Engineer: The target is a helix-turn-helix DNA binding domain protein from an unclassified Caudoviricetes virus, possibly just one domain of it.

Target sequence: MANLNGENYVRMTPKLTHEQLEAIKSLREWKYTNLFYHMKHHGDWSQELKSLNSLSQDDILYVLVTGEYELEVDDYEAYLMGRVAHYKHVWNSFNDGGAKECMVAMDRALKRYRKFKTEEES

Starting 85-residue minibinder: MNKEIEELIREFIKMLAIATASSEGFGLPKTPEEWDELERRVLKKLKEKHGGKVTDEELQKALDSFTFDEIREILLEVYKKMRAQ

Here is the predicted structure of the unmutated complex.
Amino acid sequence: MANLNGENYVRMTPKLTHEQLEAIKSLREWKYTNLFYHMKHHGDWSQELKSLNSLSQDDILYVLVTGEYELEVDDYEAYLMGRVAHYKHVWNSFNDGGAKECMVAMDRALKRYRKFKTEEES
Amino acid sequence: MNKEIEELIREFIKMLAIATASSEGFGLPKTPEEWDELERRVLKKLKEKHGGKVTDEELQKALDSFTFDEIREILLEVYKKMRAQ
Repeated sequence: MANLNGENYVRMTPKLTHEQLEAIKSLREWKYTNLFYHMKHHGDWSQELKSLNSLSQDDILYVLVTGEYELEVDDYEAYLMGRVAHYKHVWNSFNDGGAKECMVAMDRALKRYRKFKTEEES
Repeated sequence: MNKEIEELIREFIKMLAIATASSEGFGLPKTPEEWDELERRVLKKLKEKHGGKVTDEELQKALDSFTFDEIREILLEVYKKMRAQ
């Protein structure tokens, strides 16, 4: 097997916002020819897929194929995610219904914050 | 979809993945024209190998029946081999 350039294939793991990750997940169910068409015309992603325009075609395909990515979140988003995870752990570890209610409240706050950021972009 | 056509589609996708791996970076063409040329080149090779028994229309229709998830395993196998080298 030939080494293409005398070097191993090495690339950085793509960094995705939550919106970009959700967009890529939705592409997995697309028909191949529809996906190929939009990849060929990259830059024209519309509606709920607009966030893909800031990624390269290679990054999109890499995540679609390998499932490998790093989630890039701002500090407040990371804080809310941490609170959700904390209360989920307490609920699961101790069967604590109060912790479940806190988890649900924090998760709702996280989703509202993400939606607010998306609406600021439209 | 009959099994013979399915195998042709799987081979077509595998040939595309290998061809992209040999171009640049992760290998995807940058322009629509380069994408068209790559697809044309791979399709030509596929038809030569299989004696032209499948029309372009039959192949395109079969490709339209696949989701990306259904072909993902083929692409993943190719890209894993590239990364291991």

What is the site like?

Analyst: It is mostly helical, with hydrophobic target residues such as Y32, F36 and V65 among charged ones such as K40 and D58. All structures and outcomes here are computed, not measured.

Engineer: The first step mutates the binder with I13T and G25S. I13, in helix 1, rests on target Y32; loop residue G25 has no steady contact. Would dropping this pair mean missing a better binder?

Analyst: No, predicted binding declines, and no reliable pose emerges. Threonine may cover the ring poorly, though G25S could also be responsible.

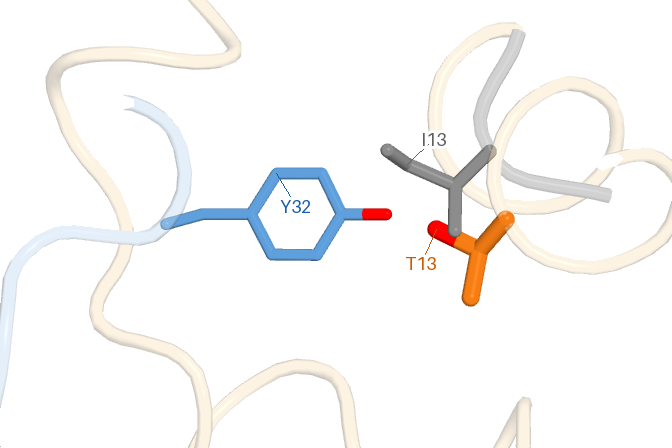
I13T beside target Y32, with the old side chain gray, the new one orange and target residues blue. Here and below, any dashes link polar atoms that lie close in one sampled model; the text goes by what most predictions agree on, which may be fewer bonds.

Engineer: What's the outcome of M82V and Q85M? M82, in helix 4, touches target Y9; terminal Q85 has no regular partner.

Analyst: No meaningful predicted shift. Neither replacement holds a contact, so methionine's packing seems dispensable.

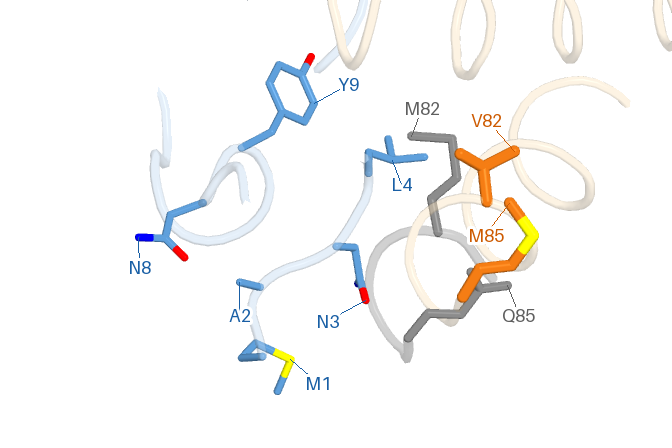
M82V and Q85M near target N8 and Y9.

Engineer: Are F26H, W35Y, E39D and F68L likely to reinforce the interaction? F26 meets target Y9, W35 meets F36, M39 and K40, and E39 grazes F36. F68 lies against target L35, L61 and L64, with a backbone bond to W30.

Analyst: No, likely undermined, with no dependable pose. Lost aromatic packing is plausible, but the mutations can't be separated.

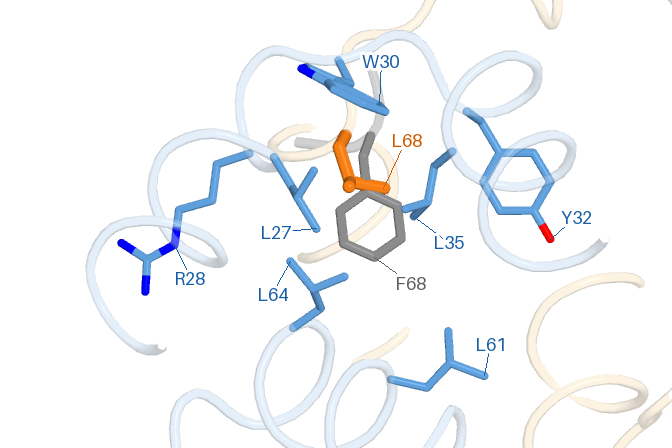
F68L among target W30, L35, L61 and L64.

Engineer: Do Q60L and R72F weaken binding? Q60 brushes target T33. R72, near the like-charged target R28, packs against V65 and hydrogen-bonds to the L64 and V65 backbone.

Analyst: Yes, in the prediction, and the pose is uncertain. Phenylalanine cannot donate those bonds, which may contribute.

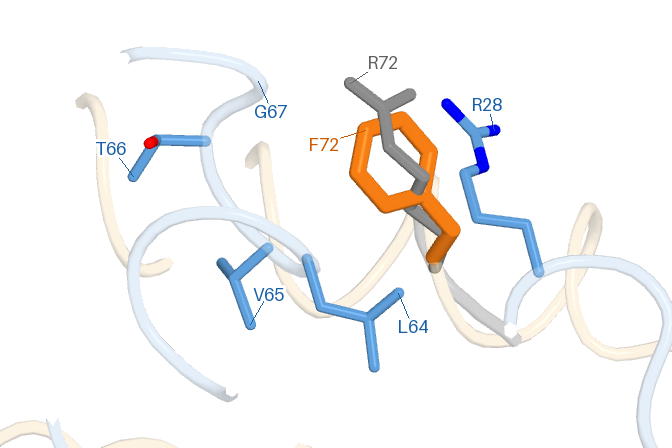
R72F near target R28, L64 and V65.

Engineer: Any penalty from the loop mutations L28R and F66Y? L28 lies on target Q57 and D58; F66 bonds backbone to backbone with Y32.

Analyst: None; it's a predicted bonus, and the new running best. Binder R28 forms a salt bridge with target D58, Y66 keeps the backbone bond, and F68 gains target Y32. Charge pairing may help, though neither mutation is isolated.

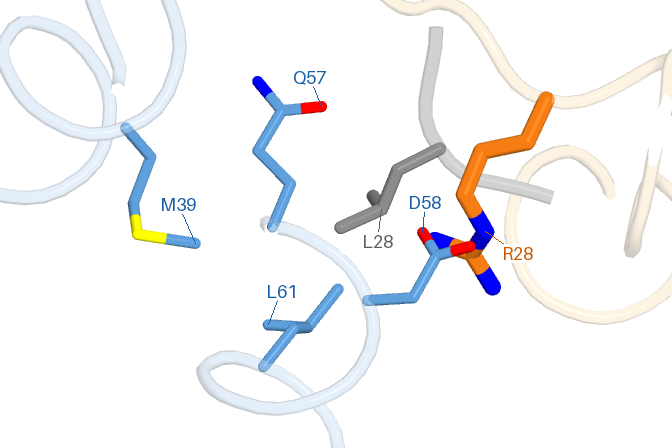
L28R beside target Q57 and D58.

Engineer: I'm tempted to drop E24K, D69E, L75I and M82L. E24 and M82 currently lack steady contacts, D69 pairs with target R28, and L75 touches V65. Would I miss a better binder?

Analyst: Yes, predicted binding improves, making this the running best. E69 keeps the salt bridge and I75 the packing, while K24 and L82 graze target G6 and N8. These small differences don't explain the gain.

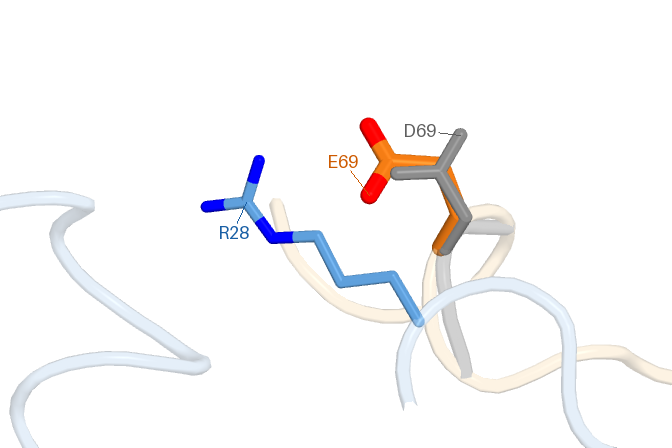
D69E beside target R28.

Engineer: What's the outcome of T67D, where the loop threonine touches target E29?

Analyst: Little predicted change, so it isn't kept. D67 pairs with target K31, but exposed salt bridges often barely repay the cost of shedding water.

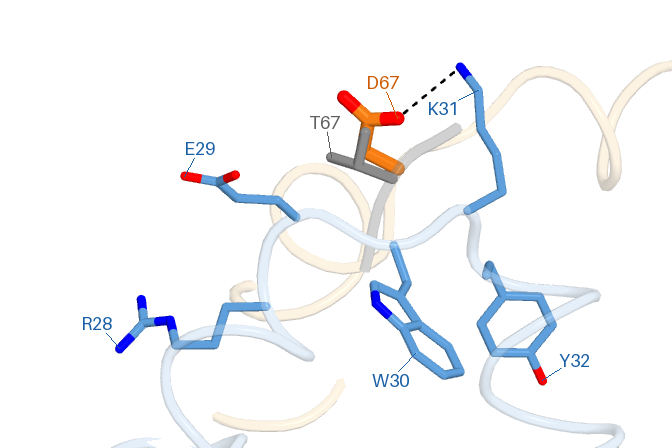
T67D near target E29 and K31.

Engineer: Is W35D likely to reinforce the interaction? This helix 2 tryptophan lies against target F36, K40 and Q57.

Analyst: No, likely undermined severely. D35 holds no contact, the pose moves, and binder I13 and L16 leave target Y32 and F36. A small charged group presumably cannot replace a broad aromatic surface.

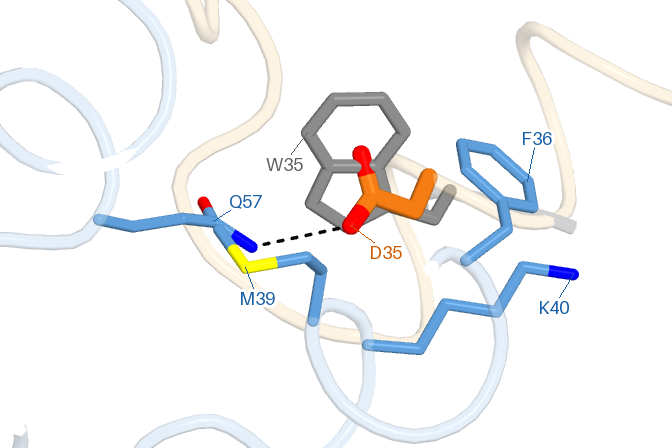
W35D near target F36, K40 and Q57.

Engineer: Does P32L weaken binding? The proline, also in helix 2, touches target H41.

Analyst: No, predicted binding looks unaffected. In a shifted pose, L32 reaches target F36, M39, K40 and Q57, but binder I13, L16 and R28 lose packing. The changes may cancel.

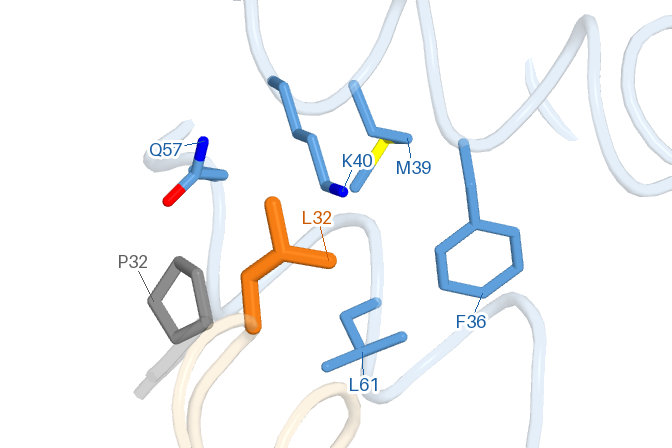
P32L near target F36, M39 and K40, with the old binder laid onto the new pose.

Engineer: Any penalty from D64K and L82V? D64, in helix 3, hydrogen-bonds to target T33; L82 skims N8.

Analyst: Yes, a predicted penalty. K64 still touches target T33 but loses the bond, and V82 has no steady partner. Losing the hydrogen-bond acceptor is a plausible cause, though not isolated.

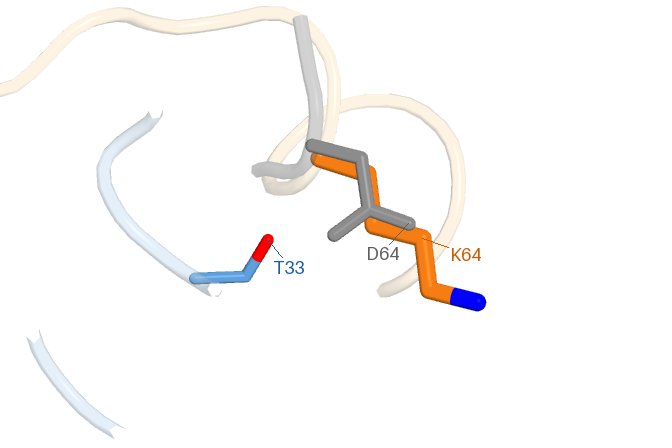
D64K beside target T33.

Engineer: Would skipping F68L on its own mean missing a better binder? This helix 4 ring contacts target R28, L35, L64 and V65, and its backbone bonds to W30.

Analyst: No, predicted binding falls sharply, leaving no trustworthy pose. Leucine is hydrophobic too, so the ring's size and flatness probably matter.

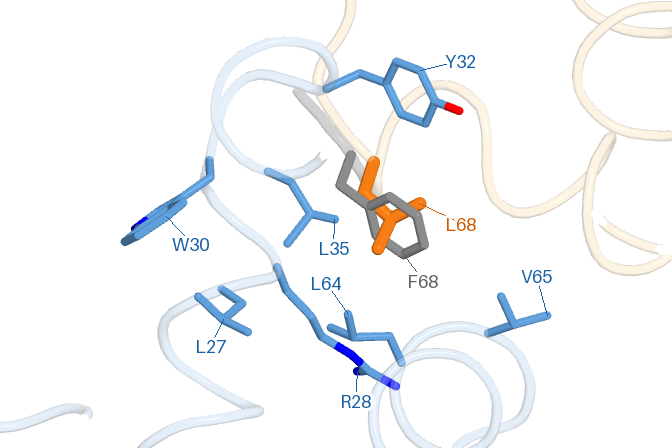
F68L among target R28, L35, L64 and V65.

Engineer: What's the outcome of T20I and A21I, in helix 1? Neither original residue steadily touches the target.

Analyst: A predicted improvement, and the new running best. I21 packs against target Y9 and I20 grazes L61, plausibly extending the hydrophobic interface.

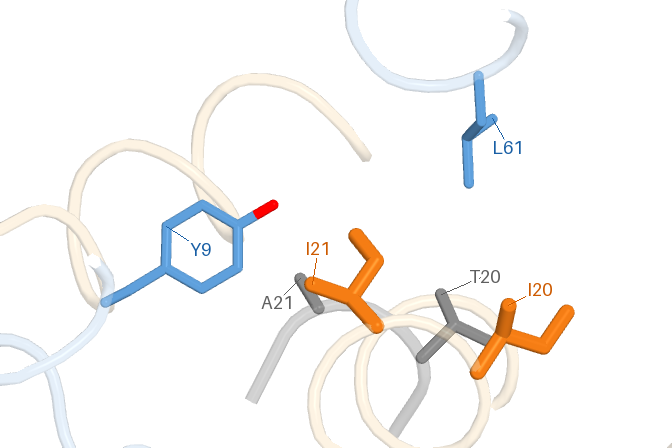
T20I and A21I near target L61 and Y9.

Engineer: Are I21S, P32Q, W35F and L82M likely to reinforce the interaction? I21 and L82 touch target Y9, L82 also through a backbone bond. P32 meets target K40 and H41; W35 meets F36, K40 and Q57.

Analyst: No, likely undermined badly, with no credible pose. The polar replacements may forfeit packing, but no single cause is established.

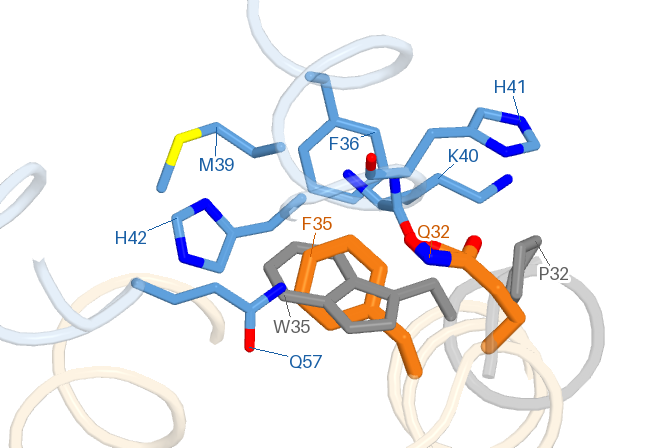
W35F and P32Q near target F36, K40 and H41.

Engineer: Do R28L and L82M weaken binding? Binder R28 pairs with target D58, and L82 sits against Y9.

Analyst: No, predicted binding holds level. M82 loses target Y9, while L28 packs on Q57 and L61 and bonds to D58 through backbone. The salt bridge thus appears replaceable.

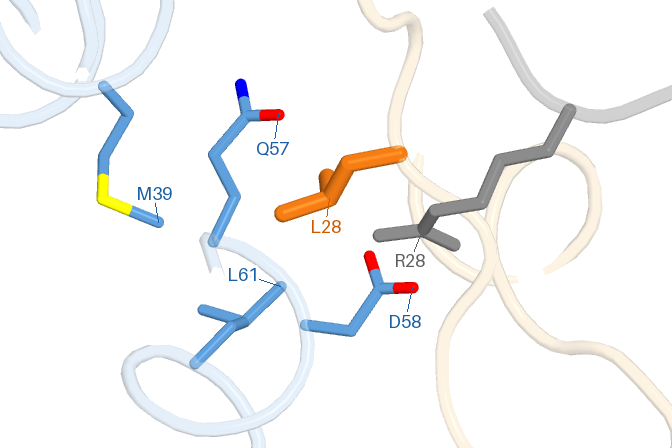
R28L near target Q57, D58 and L61, with the old binder laid onto the new pose.

Engineer: Any penalty from I18L, at a helix 1 position without steady target contact?

Analyst: None; a predicted bonus makes it the running best. L18 only brushes target L4, but the pose shifts: I20 packs against target Q57 and L61, and E39 pairs with K40, while some backbone bonds disappear. The benefit is probably indirect.

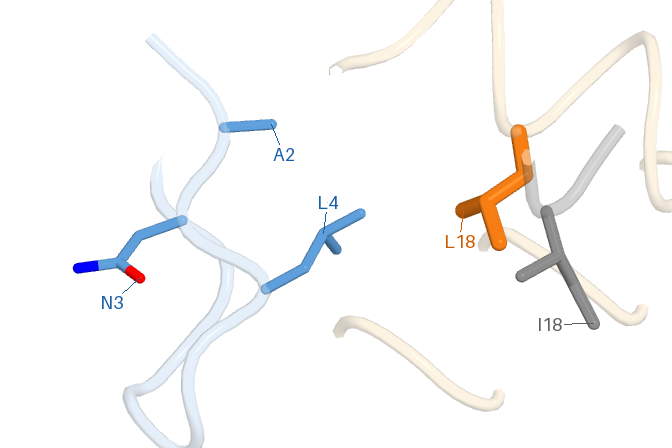
I18L near target L4.

Engineer: Would dropping W35F and D56P mean missing a better binder? W35 lies on target F36 and K40; D56, in helix 3, has no steady partner.

Analyst: No, predicted binding is about the same. F35 packs against target K40 and Q57, and P56 stays clear. A smaller ring apparently suffices here.

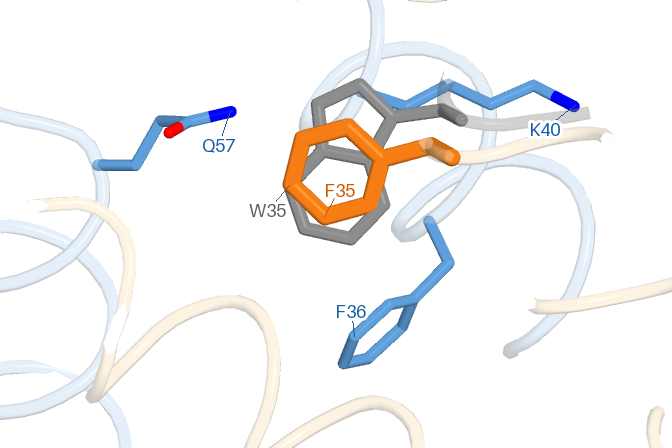
W35F near target F36, K40 and Q57.

Engineer: What's the outcome of T67D with I71A? T67 now lacks steady contact; I71, in helix 4, touches target Y32.

Analyst: No meaningful predicted shift. A71 still reaches target Y32, and D67 skims W30 to Y32. Backbone bonds gained by binder Y66 and F68 may offset bonds lost by D64.

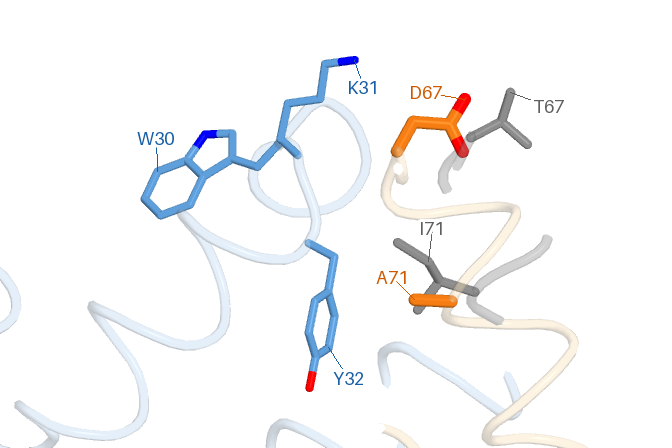
I71A and T67D near target W30, K31 and Y32.

Engineer: Are Y79Q and Q85E likely to reinforce the interaction? Y79, in helix 4, contacts target Y9, Y62, V65 and T66 and hydrogen-bonds to the Y62 backbone. Q85 touches target N8.

Analyst: No, likely undermined severely. The pose moves, Q79 barely reaches target V65 and T66, and E85 loses contact. The missing ring is the likelier cause, though Q85E may contribute.

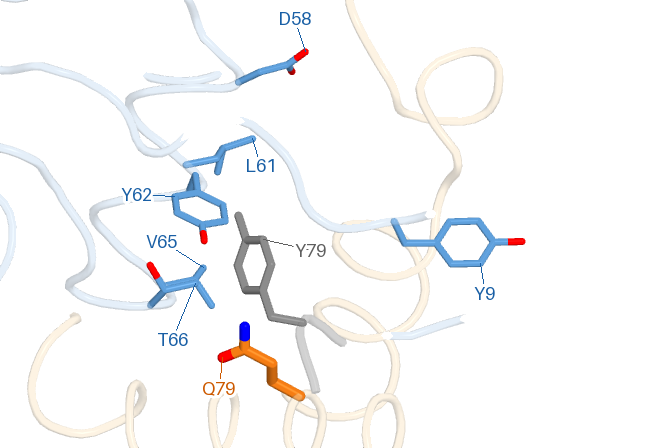
Y79Q near target Y9, Y62, V65 and T66.

Engineer: Which design is best overall?

Analyst: The one completed by I18L, which also carries T20I, A21I, E24K, L28R, F66Y, D69E, L75I and M82L. It is predicted to bind far better than the start, with a confident interface.

Final sequence: MNKEIEELIREFIKMLALAIISSKGFGRPKTPEEWDELERRVLKKLKEKHGGKVTDEELQKALDSYTFEEIREIILEVYKKLRAQ

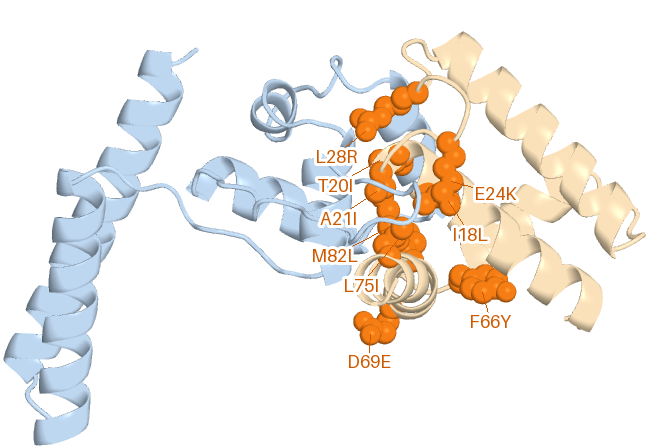
The final complex, with the target pale blue, the binder pale orange and side chains that differ from the start as orange spheres.

Engineer: What does this target want from a binder?

Analyst: The predictions favor aromatic anchors: phenylalanine at binder position 68 against target R28 and L64, tryptophan or phenylalanine at 35 by target K40, and probably tyrosine at 79 against target Y9, Y62 and V65.

With less certainty, since these positions changed in groups, they favor hydrophobic side chains at binder positions 13, 20 and 21, aspartate at 64 for target T33, and arginine at 72 for the V65 backbone. Leucine at 18 seems to help seat the binder, while positions 28 and 67 tolerate alternatives.

They argue against leucine at 68, aspartate at 35, trading hydrophobic packing for polar groups, and assuming that an extra salt bridge will help.